Q: What surface of the target does this binder cover? The target is a DUF1934 domain-containing protein from Desulfitobacterium: MRKSARIQVKGIQVYPDGREDKQDSQVMGSFYKRQGDYYIVYQESEVTGMVGVSTALRVEKNKLTLNRMGAAEQRQIFEKDVLHHSTYVTPFASFYLGALAEEMEISLTELGGHITLKYKLFADDKKISQNTLMILIKEDTPQ

The starting design is a 67-residue minibinder: MPRRRTVAEEAERLAEEGADEIEELIREYGSEEEAIARFTRRVFPVDPPLQNSLARPIRRVLERRRQ

Predicted starting complex, target first:
């Protein structure tokens, strides 16, 4: 039912002053299909600053739902050209965010594939970054 | 009127509460930028764009306290 998979997660953030941050990590996680939707589940790390956070992506044809659980909690919906809000909750603070997906490319089979998501991120109705999230999923090969 | 604190207000609150820790990190690492980054990562997990949004309000609190 659930399959172990190699998941490469790349992030790029461009800030209003033109600076960029980039992250590239590869982790072992879970990849599976259920009732027509794909699920990608992995643990965040020091690479993204979210140690103790588990991330689950539910992938539909034209919608991606990101659910963060553990040391921080968030449910963020991405839908092309639709602004979706979420609350990012930590033990010390809550942040009200918005995400406006501009591009969403999903190419998945039960054997893996890739996702590319480009979106504007807002806090307090003010753009704080332009983000690219790239996820590559490969089925874990038996030894 | 929404009563939710903004990111800047949250960042200033956190910096007021943790100012001594941030100043110790500045002494330890010799860099205000490094200290702020480590403070936010040590206190709670945040993604990079949110961490970037916290830095300026935190610097404002530190500057005010040095007056």
């Amino acid at each position: 039912m659930r399959k172990s998979a190699r998941i490469q997660v790349k992030g790029i953030q461009v800030y209003p002053d033109g600076r960029e941050d980039k992250q590239d990590s590869q982790v072992m996680g879970s990849f599976y299909k259920r009732q027509g939707d794909y699920y990608i589940v992995y643990q965040e790390s020091e690479v993204t600053g979210m140690v103790g956070v588990s991330t689950a992506l539910r992938v539909e044809k034209n919608k991606l739902t990101l659910n963060r659980m553990g040391a921080a909690e968030q449910r963020q919906i991405f839908e092309k050209d639709v602004l979706h809000h979420s609350t990012y909750v930590t033990p010390f603070a809550s942040f009200y965010l918005g995400a406006l997906a501009e591009e969403m490319e999903i190419s998945l089979t039960e054997l893996g594939g890739h996702i590319t998501l480009k979106y504007k991120l807002f806090a307090d109705d003010k753009k704080i970054s332009q983000n690219t999230l790239m996820i590559l999923i490969k089925e874990d090969t038996p030894q | 009127m929404p009563r939710r604190r903004t990111v800047a207000e949250e960042a200033e609150r956190l910096a007021e509460e943790g100012a001594d820790e941030i100043e110790e990190l500045i002494r330890e690492y010799g860099s205000e930028e490094e200290a702020i980054a480590r403070f936010t990562r040590r206190v709670f997990p945040v993604d990079p764009p949110l961490q970037n949004s916290l830095a300026r309000p935190i610097r404002r609190v530190l500057e005010r306290r040095r007056q």

A: Mostly strands, bearing the target's Tyr15, Tyr88 and Phe95, plus loop residues such as Phe92. All structures and binding outcomes here are computed, not measured. Mutated residues are always the binder's, and their contact partners the target's. Each variant is compared with the template, the best design so far.

Q: Loop residue Val46 hydrogen-bonds to Gly49, backbone to backbone; Pro49 in helix 3 touches Gln13 and Leu121. V46L+P49E would impair recognition. True?

A: True, predicted recognition is severely impaired. No reliable pose emerges, so contacts can't explain why.

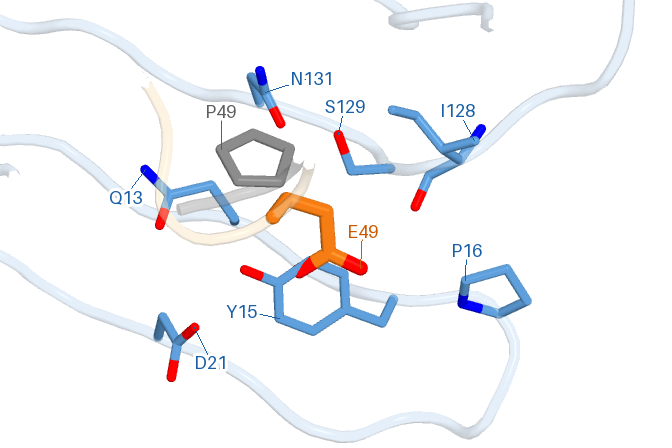
P49E overlaid on the template's pose near target Gln13 and Ser129, with the old side chain gray, the new orange and target residues blue. Here and below, any dashes link polar atoms that lie close in one sampled model; a bond that most other predictions lack is treated as absent in the text.

Q: Val43 in helix 2 touches Phe92; Asn52 in helix 3 meets Tyr15 and hydrogen-bonds to Arg19. Should I prioritize V43W+N52E?

A: No particular reason; predicted binding is about unchanged. Both keep their partners, with a salt bridge to Arg19 perhaps just substituting for the hydrogen bond.

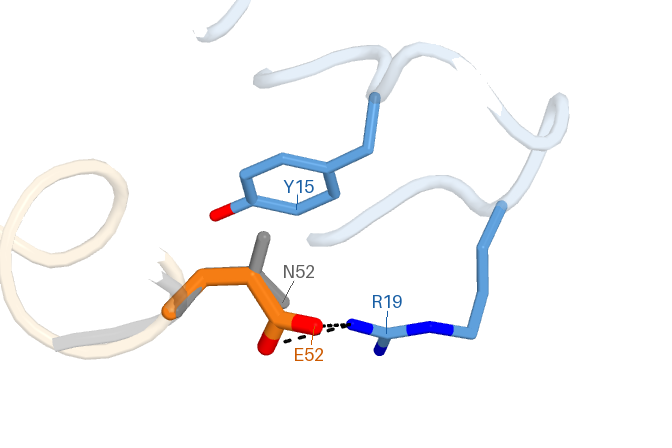
N52E beside target Tyr15 and Arg19.

Q: Val7 in helix 1 and Leu54 in helix 3 both contact Phe95, and Val7's backbone bonds to Asp124. Is V7Q+L54G an improvement or a regression?

A: A large predicted regression, with no dependable pose. Stripping hydrophobic cover from Phe95 may be responsible.

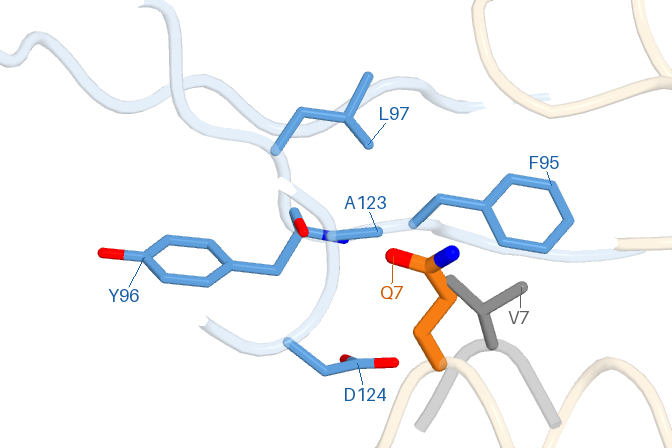
V7Q overlaid on the template's pose near target Phe95 and Asp124.

Q: Glu10 in helix 1 touches Ala93 and Phe95 and bonds to Ser94's backbone; Leu50 in helix 3 meets Tyr88 and Phe95. Is binding impaired by E10I+L50Y?

A: Yes, heavily in the prediction, and placement becomes uncertain. Isoleucine's side chain cannot hydrogen-bond, and tyrosine may crowd its site.

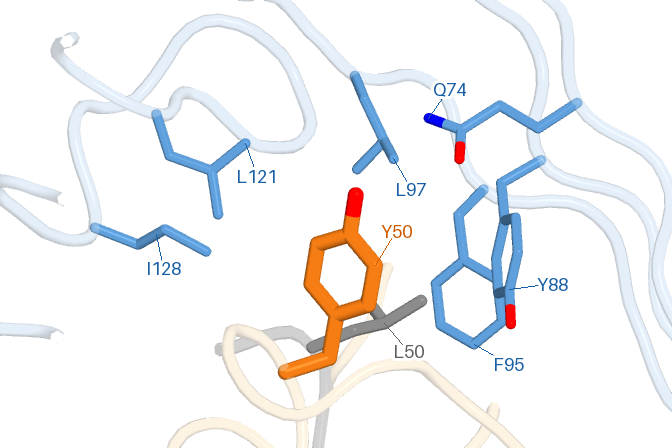
L50Y among target Tyr88, Phe95 and Leu97.

Q: Loop residue Phe44 lies against Thr90, Phe92 and Phe95. Say we change it along with Glu10, as E10Q+F44V. Gain, loss or no real change?

A: A large predicted gain, making this the template. Gln10 keeps the Ser94 bond, while Val44 only grazes Thr90 and Ala93. Removing charge or bulk may ease the fit, but neither mutation is isolated.

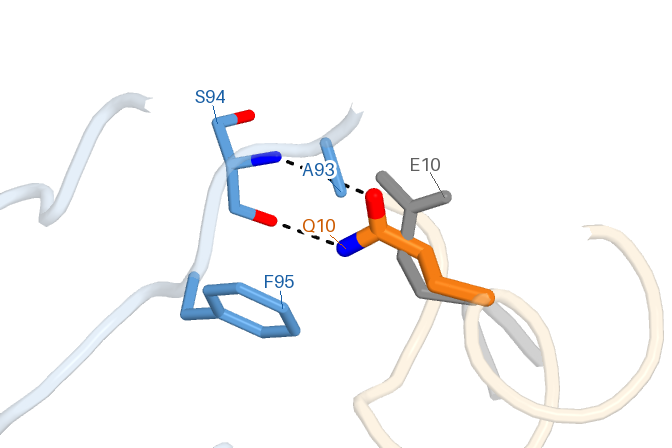
E10Q beside target Ala93, Ser94 and Phe95.

Q: Gln10 now engages Ala93 and Ser94, and Asn52 still has Tyr15 and Arg19. Any benefit from Q10R+N52Y?

A: None; it's a major predicted liability. Arg10 keeps the Ser94 bond and Tyr52 bonds to Asp17, but binder Arg13 loses its bond to Phe92's backbone, possibly repelled by Arg10.

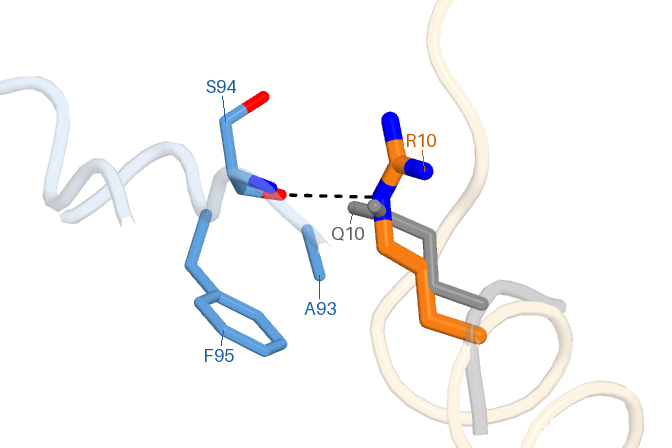
Q10R beside target Ala93, Ser94 and Phe95.

Q: Loop residue Arg4 rests on Tyr96, and Val43 on Phe92. R4I+V43L would impair recognition. True?

A: True, predicted recognition drops sharply. Leu43 retains Phe92 and adds a backbone bond to Thr90, but Ile4 finds no lasting partner. Binder Val46 also leaves Tyr88 and Phe95, suggesting a displaced loop.

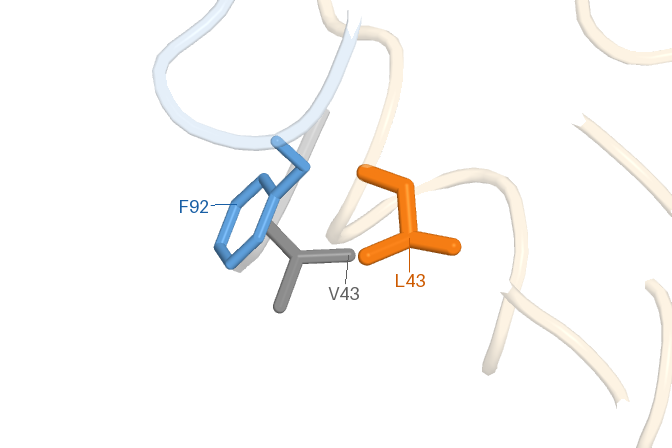
V43L beside target Phe92.

Q: Near Val43's contact with Phe92, loop residue Pro45 touches Ala71 and Thr90, its backbone bonding to Tyr88. Should I prioritize V43F+P45S?

A: No, predicted binding falls. Phe43 only brushes Phe92, and Ser45 keeps just the backbone bond, so lost packing is a plausible cause.

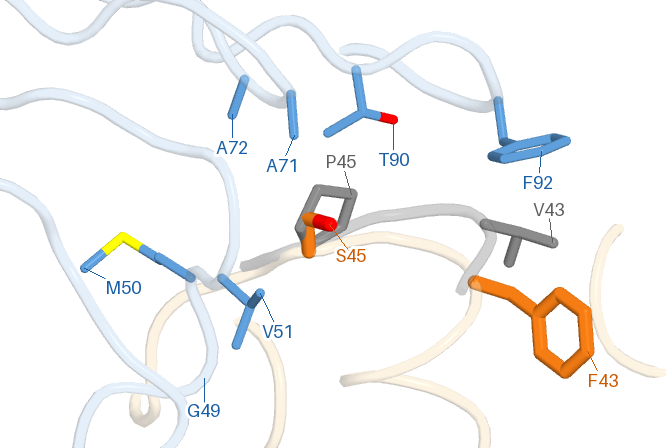
V43F+P45S near target Ala71, Thr90 and Phe92.

Q: Pro49 contacts Gln13, Leu121 and Ser129; Ser53, a turn along, skims Ile128. Is P49Y+S53I an improvement or a regression?

A: A steep predicted regression. Tyr49 hardly reaches Leu121, and Ile53 holds no stable contact. Compact proline probably fits where tyrosine cannot.

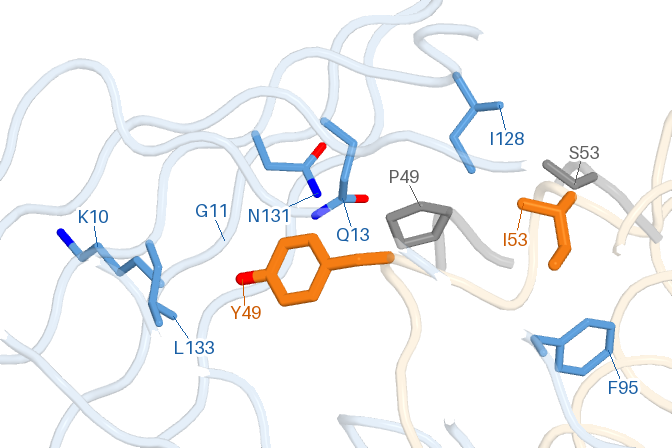
P49Y+S53I near target Gln13 and Ile128.

Q: Gln10 bonds to Ser94; Pro48 in helix 3 touches Gln13, Gln23 and Thr48, its backbone bonding to Tyr15. Is binding impaired by Q10S+P48T?

A: Yes, modelled binding weakens. The new threonine meets Asp21 instead, and both hydrogen bonds disappear, serine probably being too short to reach.

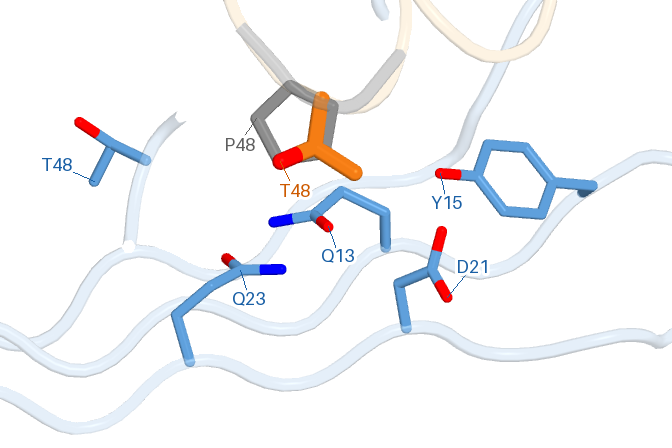
P48T near target Gln13, Tyr15 and Asp21.

Q: Arg4 touches Tyr96, and Val46 currently touches Tyr88 and Phe95. Say we introduce R4N+V46G. Gain, loss or no real change?

A: No real change is predicted. Gly46 makes only glancing contacts, but Asn4 bonds to Ser94, and binder Leu14 and Arg42 reach Phe92, perhaps compensating.

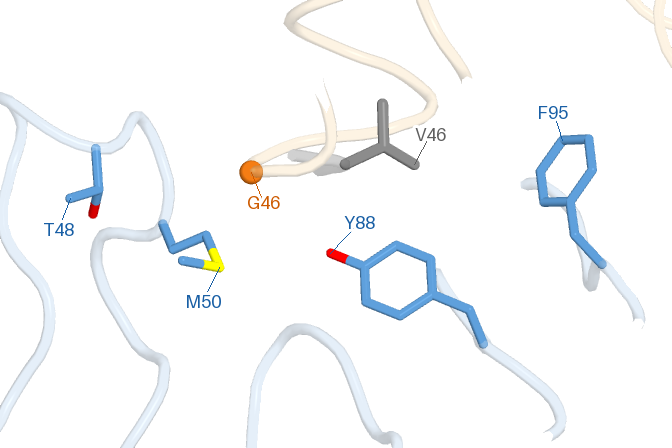
V46G near target Tyr88 and Phe95.

Q: Val43 sits against Phe92, and Leu54 against Phe95. Any benefit from V43F+L54F?

A: None; it's a serious predicted liability. Both rings keep those partners, but binder Pro45 loses Ala71, and Val46 loses Tyr88 and Phe95. The added bulk may shift the loop.

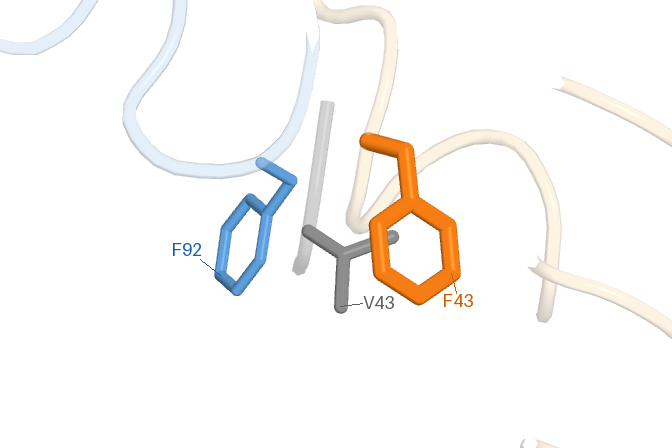
V43F beside target Phe92.

Q: Asn52 engages Tyr15 and Arg19, while Leu54 covers Phe95. N52M+L54M would impair recognition. True?

A: True, predicted recognition declines. The methionines keep the aromatic contacts, but the Arg19 bond goes, as does binder Pro48's bond to Tyr15. Those polar links may matter.

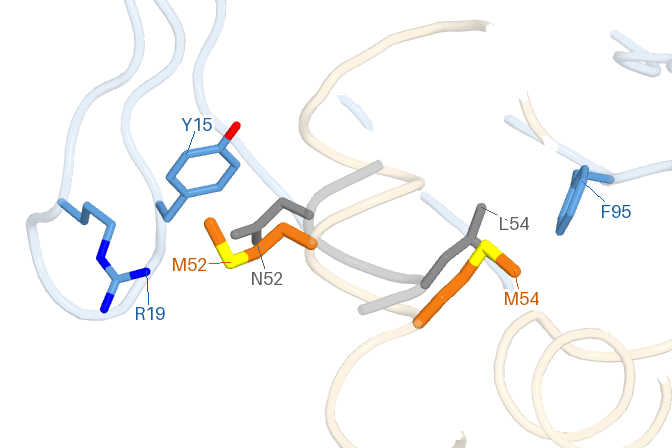
N52M+L54M with target Tyr15, Arg19 and Phe95.

Q: Loop residue Asp47 touches Met50, and Ser53 grazes Ile128. Should I prioritize D47N+S53T?

A: Yes, predicted binding rises, and this becomes the template. Asn47 settles against Tyr88, while Thr53 still only grazes Ile128. Asp47 had already lost its starting salt bridge to Arg68, so a neutral residue may suit better.

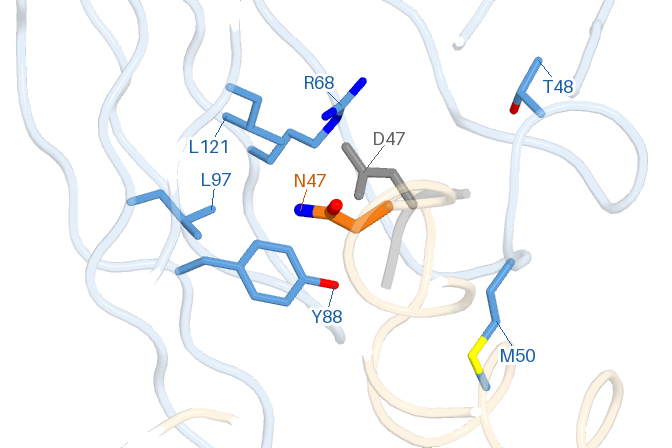
D47N among target Met50, Arg68 and Tyr88.

Q: Arg13 in helix 1 bonds to Phe92's backbone, and Leu54 touches Phe95. Is R13S+L54D an improvement or a regression?

A: A large predicted regression, without a trustworthy pose. Serine probably falls short of Phe92, and burying aspartate against Phe95 would be costly.

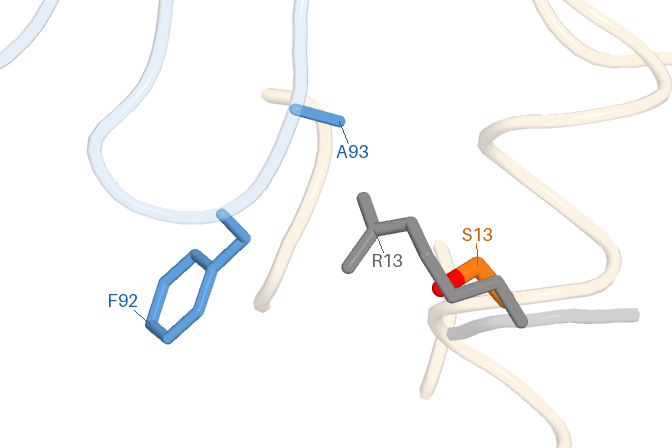
R13S near target Phe92 and Ala93.

Q: Leu14 in helix 1 contacts Phe92 and Ala93; Pro45 now touches Met50 and Thr90 and bonds to Tyr88. Is binding impaired by L14P+P45V?

A: Yes, computed binding plunges. Val45 keeps Met50 and the backbone bond, but Pro14 scarcely meets Phe92 and may distort its helix.

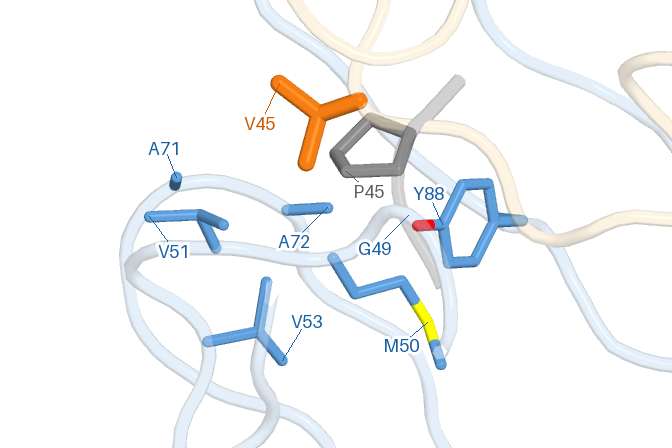
P45V near target Met50, Ala71 and Tyr88.

Q: Asn52 engages Tyr15 and Arg19, and Thr53 skims Ile128. Say we introduce N52Y+T53L. Gain, loss or no real change?

A: A predicted gain, giving a new template. Tyr52 lies against Tyr15 and Arg19 and bonds to Asp17, while Leu53 rests on Ile128. Tyr52 makes the same contacts in Q10R+N52Y, so the accompanying mutations probably explain the contrast.

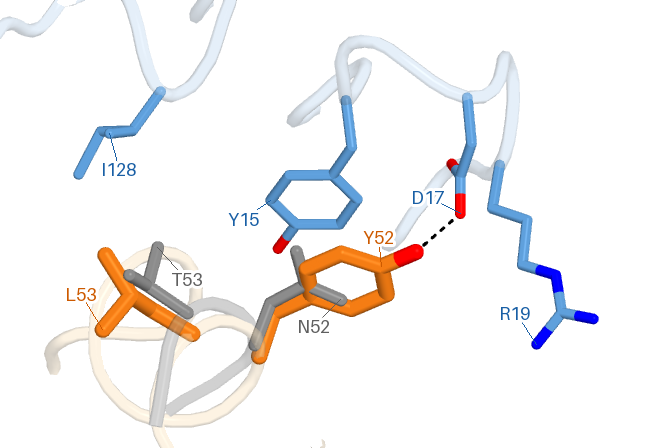
N52Y+T53L with target Tyr15, Asp17, Arg19 and Ile128.

Q: Val46 now touches Glu44 and Val53, its backbone bonding to Glu46; Asn47 touches Tyr88. Any benefit from V46W+N47M?

A: None; it's a predicted liability. Trp46 adds Met50 and Arg68, and Met47 adds Leu97, but the Glu46 bond is lost. The larger side chains may strain the loop.

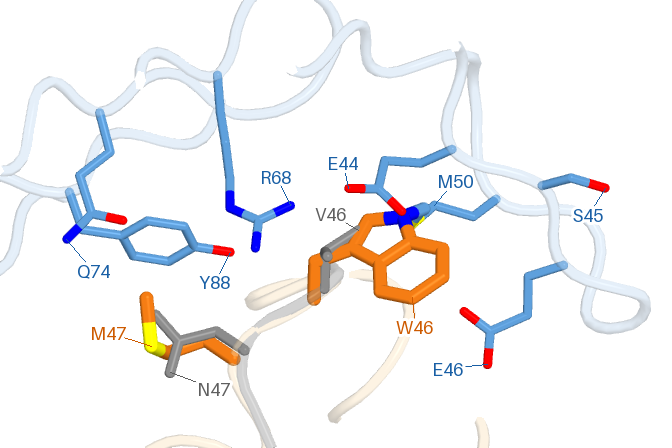
V46W+N47M near target Glu44, Met50, Arg68 and Tyr88.

Q: Which design is best overall?

A: The one carrying E10Q+F44V+D47N+N52Y+S53L, with a confidently modelled interface and far better predicted binding than the start: MPRRRTVAEQAERLAEEGADEIEELIREYGSEEEAIARFTRRVVPVNPPLQYLLARPIRRVLERRRQ

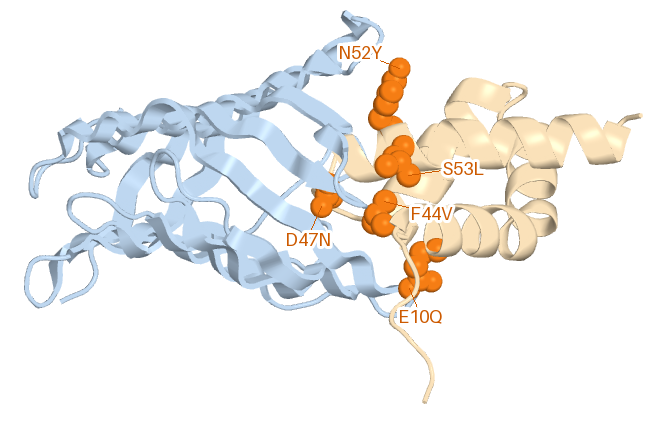
The final complex, with the target pale blue, the binder pale orange and side chains that differ from the start as orange spheres.

Q: What does this target want from a binder?

A: Mutations come in pairs, so individual preferences are inferences. The predictions favor aliphatic cover for the target's aromatics: binder Val7, Val44 and Leu50 around Phe95, Leu14 and Val43 on Phe92, and leucine retained at 54. Alongside, binder Gln10 and Arg13 supply polar side chains long enough to bond to the target's backbone.

They also favor binder prolines at 45, 48 and 49, neutral Asn47 by Tyr88, and Tyr52 together with Leu53, reaching Tyr15, Asp17 and Ile128. They disfavor variants with proline within helix 1, tyrosine at 49 or 50, or acidic residues at 49 or 54. Extra bulk can add contacts and still lower predicted binding.